Substitutions in a nanobody designed against OsmC

The target was the osmotically inducible protein OsmC from Thioalkalivibrio.

Target sequence: MANDSTRSLILGRDHDGNLAMRSADHSDKPGALGYDPLQHLAISLGSCLLEFCDRFLSRRGYPRAAELEVTWTFDARRCRVSTLQSELRLPINLEEGEQTSLERMLAQCPIHQALEGPLEVPTRVRLTHARRPAPA

Starting nanobody, numbered sequentially like the target: QVKLQESGGGLVQPGESLTLSCAVSVRDFSESYFGWYRQAPGKQREMVASINDKGLERYLDSVKGRFTVSRDNTKNTVKLQMNSLKPEDTAIYYCNAVVYEDDRWGQYWGQGTQVTVSS

Folding the sequences together gives this model.
Amino acid sequence: MANDSTRSLILGRDHDGNLAMRSADHSDKPGALGYDPLQHLAISLGSCLLEFCDRFLSRRGYPRAAELEVTWTFDARRCRVSTLQSELRLPINLEEGEQTSLERMLAQCPIHQALEGPLEVPTRVRLTHARRPAPA
Amino acid sequence: QVKLQESGGGLVQPGESLTLSCAVSVRDFSESYFGWYRQAPGKQREMVASINDKGLERYLDSVKGRFTVSRDNTKNTVKLQMNSLKPEDTAIYYCNAVVYEDDRWGQYWGQGTQVTVSS
């Protein structure tokens, strides 16, 4: 029987300002893009939160120095994510009141808002006529 | 290696001036972010002044108009000019840097220099 699991990944930015994976826990079944579906969920949340954090930082003349750890737990019995949480790490000393302002900025992240719901997520199945391509 | 070395602390009388200097050894000084912090006995460390990579300055309200932070990108030094010193300015003053090195941002501190303003 599969066991419950807790995995994390850490996102940041490189010197050029591009999104970078700092670390990621091992995945047994990565897809063609190099990550499994739950890692992609975490990357989506983390990159959105970093974008909003960077907006806050740039507005105030701070470096875009944040790193974001996303941690999730998987309930194997129920086959579902049971927790999904993030931790923003800044090597910057914020002034009084700025942490509260940053938290408000992060709350505007649309991925974070979508995950808190309510969100309708219908999935439709459409069967198509598939024809095997003739051999070349 | 990132290294920060403060100098210029000492004992002065109220109304006098001091200049603190921070010699910075980093890979990319011009793109780094610097600050001066202070800590008096029994108090939390507080930001006194900062200067970003574009020269934007920030100050603690109680030192505005008396203190000036500056950076010299050719000498790799950060300075804090402290004028009209008051006994309340007595503290250990620390140089702080936020630097991109080893593929990530990090925060670094000097060892501190004592400033004492006699009462």

All structures and outcomes described here came from prediction, and no affinity was measured.

The first step combined D28->G and Y33->F in the binder's CDR1, where D28 had grazed target H15 and Y33 had rested on target Y62 and P63. The variant was predicted to bind about as well as the template, the best design so far, and was not kept. G28 made no lasting contact, while F33 lay against the same residues as the tyrosine, suggesting that the hydroxyl contributed little.

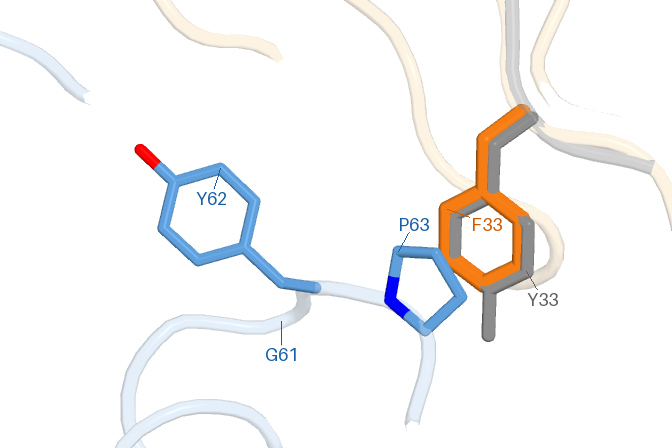
Y33->F beside target G61, Y62 and P63, with the old side chain in gray, the new one in orange and target residues in blue. Throughout, dashed lines are the polar contacts of just the one model drawn; the text goes by what most predictions agree on, which may be fewer bonds.

The second step made Y100->I and D103->G in CDR3. Y100 had packed against target D14 and H15 and hydrogen-bonded to the H15 backbone, while the backbone of D103 had bonded to target R22. When introduced together, these substitutions impaired predicted binding and were discarded. The variant could not be placed reliably on the target. A flexible glycine or a β-branched isoleucine may have unsettled the loop, but their effects could not be separated.

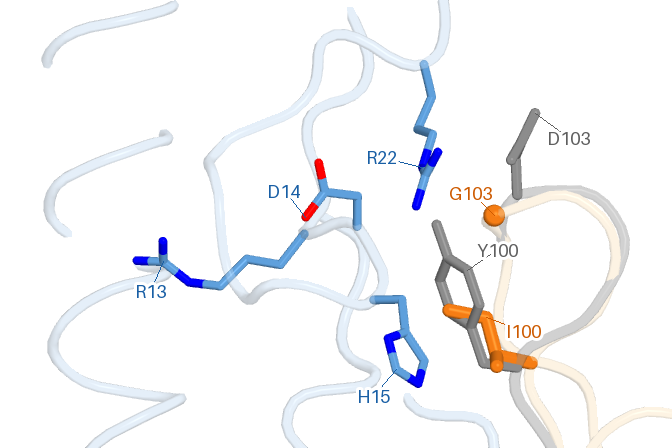
Y100->I and D103->G with target R13, D14, H15 and R22.

Y100->N was then tried alone, replacing the ring that lay on target D14 and H15 with a small amide. In the model it seemed to matter little for binding, and the template stood. N100 only brushed H15, but binder D103 now packed against D14 and bonded to the H15 backbone, perhaps compensating for the tyrosine.

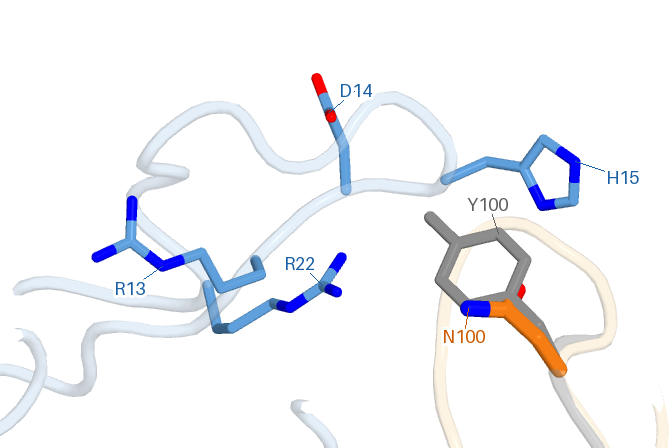
Y100->N with target R13, D14, H15 and R22.

Y100->L put an aliphatic side chain at the same site beside target D14 and H15. This variant and the template were expected to bind much the same, so tyrosine remained. L100 packed against H15, and binder D103 again took up the bond to the H15 backbone, also leaning on that residue. The loop evidently did not need an aromatic ring here.

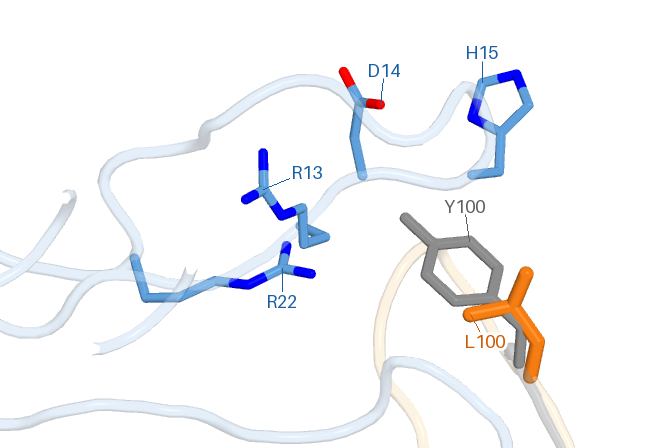
Y100->L with target R13, D14, H15 and R22.

The next step paired Y33->K with R104->G. Y33 had covered target Y62 and P63, while R104, in CDR3, had formed a salt bridge with target E67 despite lying near the like charge of target R22. Introducing the pair severely impaired predicted binding, and it was dropped. No dependable binding arrangement emerged. Either a charge on a nonpolar patch or the removal of the salt bridge could have been responsible.

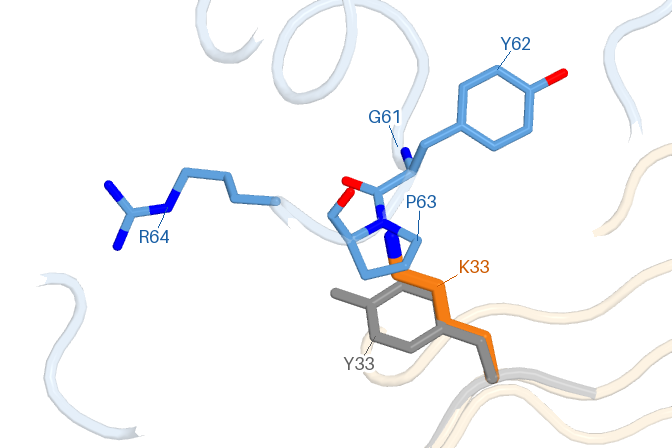
Y33->K, with the variant superposed on the earlier design's pose, beside target G61, Y62, P63 and R64.

Y100->W and D103->R returned to the CDR3 residues that met target D14 and H15 and target R22, respectively. The pair seemed to make little difference to modelled binding and was not adopted. W100 packed against D14 and H15, and R103 kept the bond to R22. Because that bond used the binder's backbone, it could plausibly survive even a reversal of side-chain charge.

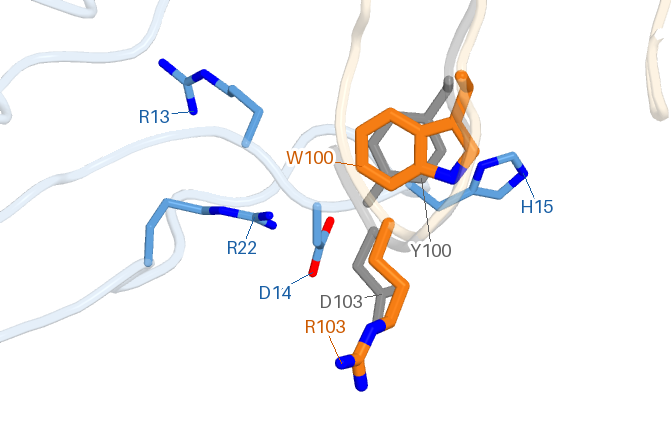
Y100->W and D103->R with target R13, D14, H15 and R22.

R58->V, in CDR2, was next combined with Y100->H at the site facing target D14 and H15. R58 had packed against target R60 and Y62, hydrogen-bonded to Y62 and formed salt bridges with target E95 and E98. The variant was predicted to bind far more weakly than the template and was rejected. Its position on the target was uncertain. Since position 100 had accepted quite different residues, the likelier cause was the loss of the arginine, whose reach and charge valine lacks.

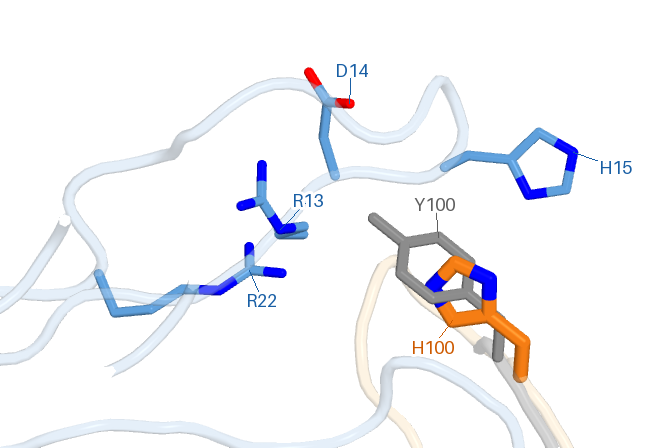
Y100->H with target R13, D14, H15 and R22.

The eighth step made Y33->L, at the contact with target Y62 and P63, and V99->A, at a CDR3 position with no persistent contact. Together they improved predicted binding, and the variant became the template. L33 still packed against Y62 and P63, A99 stayed clear of the target, and binder V98 gained a contact with target I92. A more compact hydrophobic residue may have let the surfaces fit more closely, although the alanine could also have helped by adjusting CDR3.

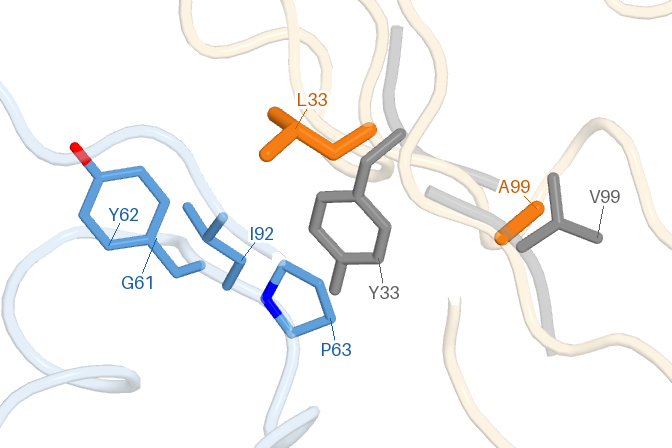
Y33->L and V99->A with target G61, Y62, P63 and I92.

On this template, S32->H altered a CDR1 residue that had no regular contact, and L33->Y restored the original ring against target Y62 and P63. The pair seemed to hurt modelled binding and was set aside. H32 did not engage the target, and Y33 packed as before, but binder V98 shifted from target I92 back to P63. With A99 still present, this pointed to leucine as the source of the I92 contact, though the histidine prevented a clean comparison.

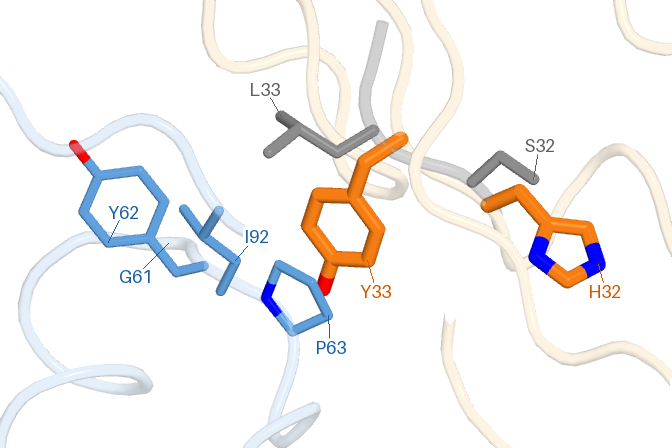
L33->Y and S32->H with target G61, Y62, P63 and I92.

L33->P changed only the leucine lying on target Y62 and P63. Weaker binding was predicted for this variant, and leucine was retained. P33 touched P63 but no longer Y62. Proline was probably too short to span the patch, and may also have strained the backbone.

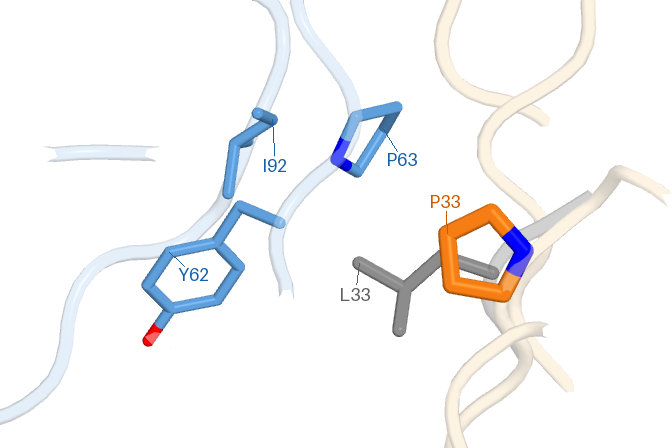
L33->P with target Y62, P63 and I92.

R104->I and Q107->S followed in CDR3. R104 had paired with target E67, and Q107 had packed against target P91 and hydrogen-bonded to target N93. Their joint introduction greatly impaired predicted binding, so neither was kept. I104 and S107 still touched E67 and P91, respectively, but the salt bridge and the hydrogen bond were gone. Binder V98 gained contact with P91, while binder E31 and Y100 lost their bonds to target H15, and framework Y37 its bond to N93. Removing both polar anchors may thus have loosened the wider interface.

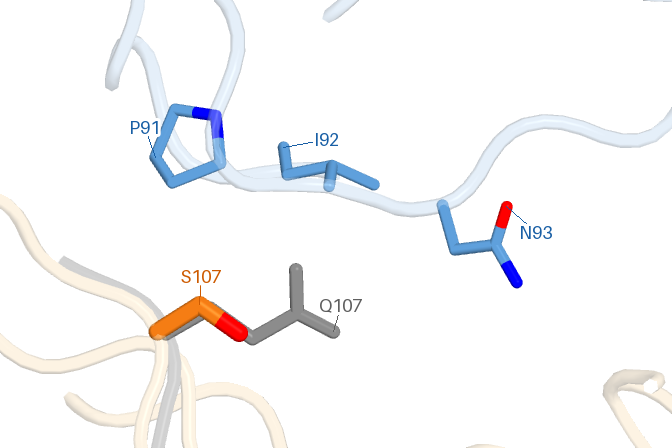
Q107->S with target P91, I92 and N93.

The twelfth step combined G55->R, at a CDR2 position without stable contacts, and Q107->N, which shortened the amide beside target P91 and N93. The pair seemed to help binding in the model and was carried forward. R55 made no sustained contact, whereas N107 kept the glutamine's interactions and added a hydrogen bond to the P91 backbone. Binder N96 now bonded to N93 and framework W109 packed against it, although binder E31 lost its bond to target H15. The shorter amide probably drew this part of the binder closer, but a contribution from R55 was not excluded.

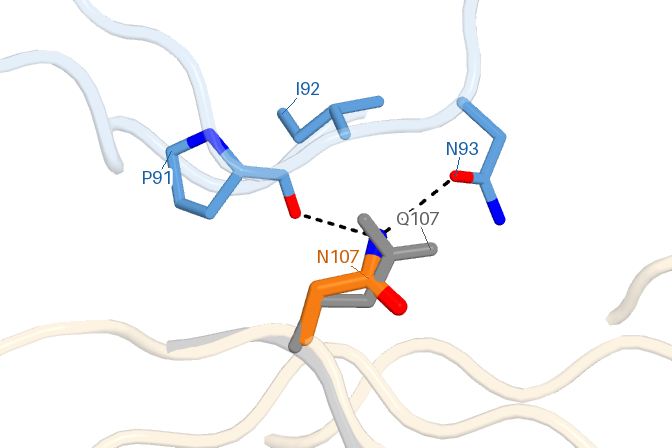
Q107->N with target P91, I92 and N93.

L33->K was then tested by itself at the contact with target Y62 and P63. Relative to the template, the variant was expected to bind far more weakly, and it was discarded. K33 still lay against both residues, but binder R58 lost its hydrogen bond to Y62 and framework M47 left target E95. Binder V98 moved from target I92 to P63, and binder E31 settled against target H15. Burying a positive charge on this largely nonpolar patch was probably costly, which could also account for much of the earlier result with Y33->K.

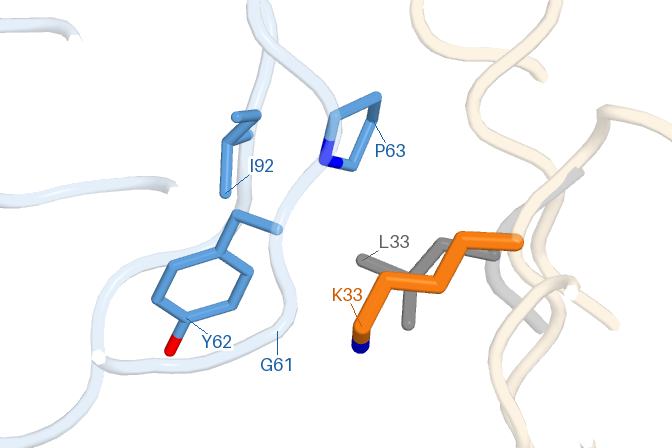
L33->K with target G61, Y62, P63 and I92.

N96->S shortened the CDR3 residue that hydrogen-bonded to target N93. When introduced alone, it impaired predicted binding and was not retained. S96 fell out of steady contact, binder N107 lost its bonds to N93 and the target P91 backbone, and binder W109 no longer rested on N93. These interactions appeared to support one another, with serine too short to hold them together.

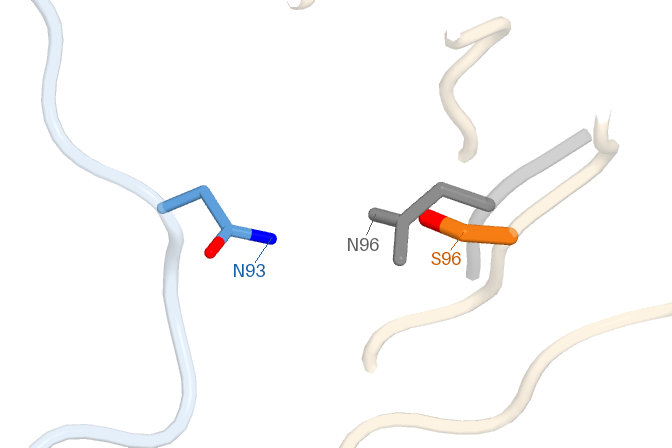
N96->S with target N93.

R58->T was next paired with G106->D. In this template, R58 bonded to target Y62 and the target R60 backbone, packed against Y62 and formed salt bridges with target E95 and E98, while G106, in CDR3, only skimmed target P91. The pair seemed to hurt modelled binding badly, and the template was unchanged. T58 had no consistent contact, D106 still only skimmed P91, and binder N96 lost its bond to target N93. As with valine, losing the arginine was the most plausible cause, although an aspartate in place of glycine may also have distorted CDR3.

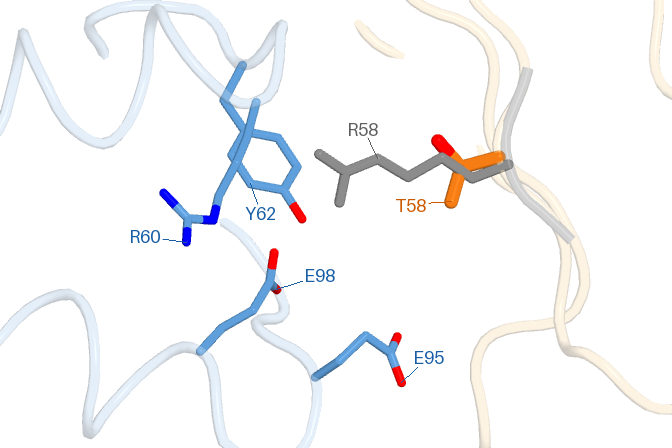
R58->T with target R60, Y62, E95 and E98.

F34->V altered a CDR1 residue that had no steady contact with the target. The variant was predicted to bind more tightly than the template and replaced it. V34 also stayed away from the target, and binder M47 lost its packing against target E95, so the contacts did not explain the gain. An indirect effect on the nanobody's own packing was possible.

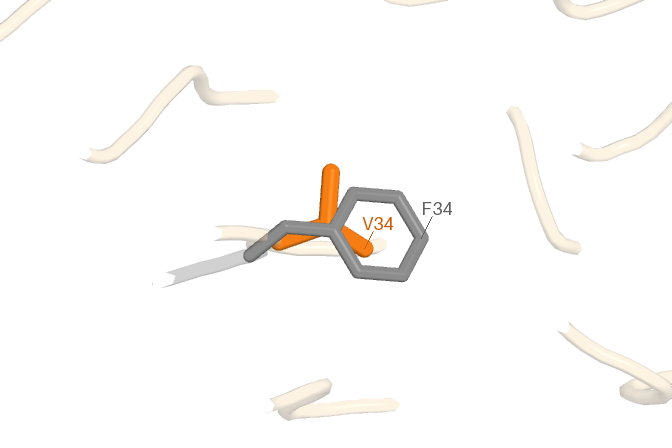
F34->V, with no target residue close enough to be drawn.

This variant was the best overall, carrying Y33->L, F34->V, G55->R, V99->A and Q107->N. Its interface was modelled with confidence, and it was predicted to bind far better than the starting nanobody.

Final sequence: QVKLQESGGGLVQPGESLTLSCAVSVRDFSESLVGWYRQAPGKQREMVASINDKRLERYLDSVKGRFTVSRDNTKNTVKLQMNSLKPEDTAIYYCNAVAYEDDRWGNYWGQGTQVTVSS

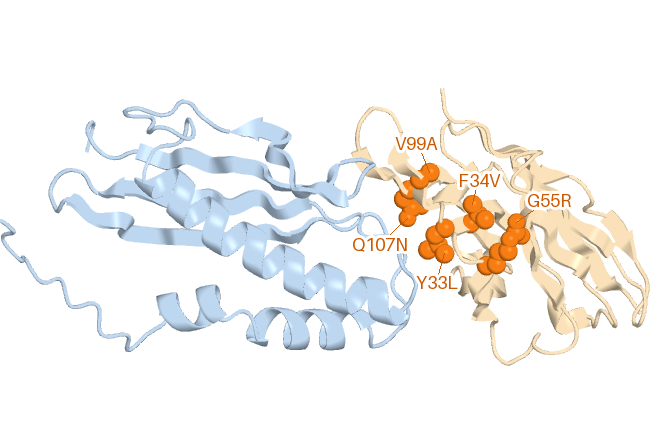
The whole final complex, with the target in pale blue, the binder in pale orange and side chains differing from the start as orange spheres.

Taken together, the predictions favored a compact hydrophobic residue at binder position 33, long enough to cover target Y62 and P63, with binder V98 on target I92 and binder W105 on target P63 and A65. Around target P91 and N93 they favored asparagines at binder positions 96 and 107, accompanied by framework Y37 and W109. They also supported binder R58 facing target Y62, E95 and E98, and binder R104 facing target E67, although neither arginine was ever replaced alone. The edge at target D14, H15 and R22 was more permissive, accepting tyrosine, asparagine or leucine at binder position 100, or tryptophan there together with arginine at 103. Valine was preferred to phenylalanine at binder position 34 for reasons that remained unclear. The changes to avoid in the binder, on these predictions, were lysine or proline at 33, serine at 96, isoleucine at 100 combined with glycine at 103, and combinations that removed either R58 or R104.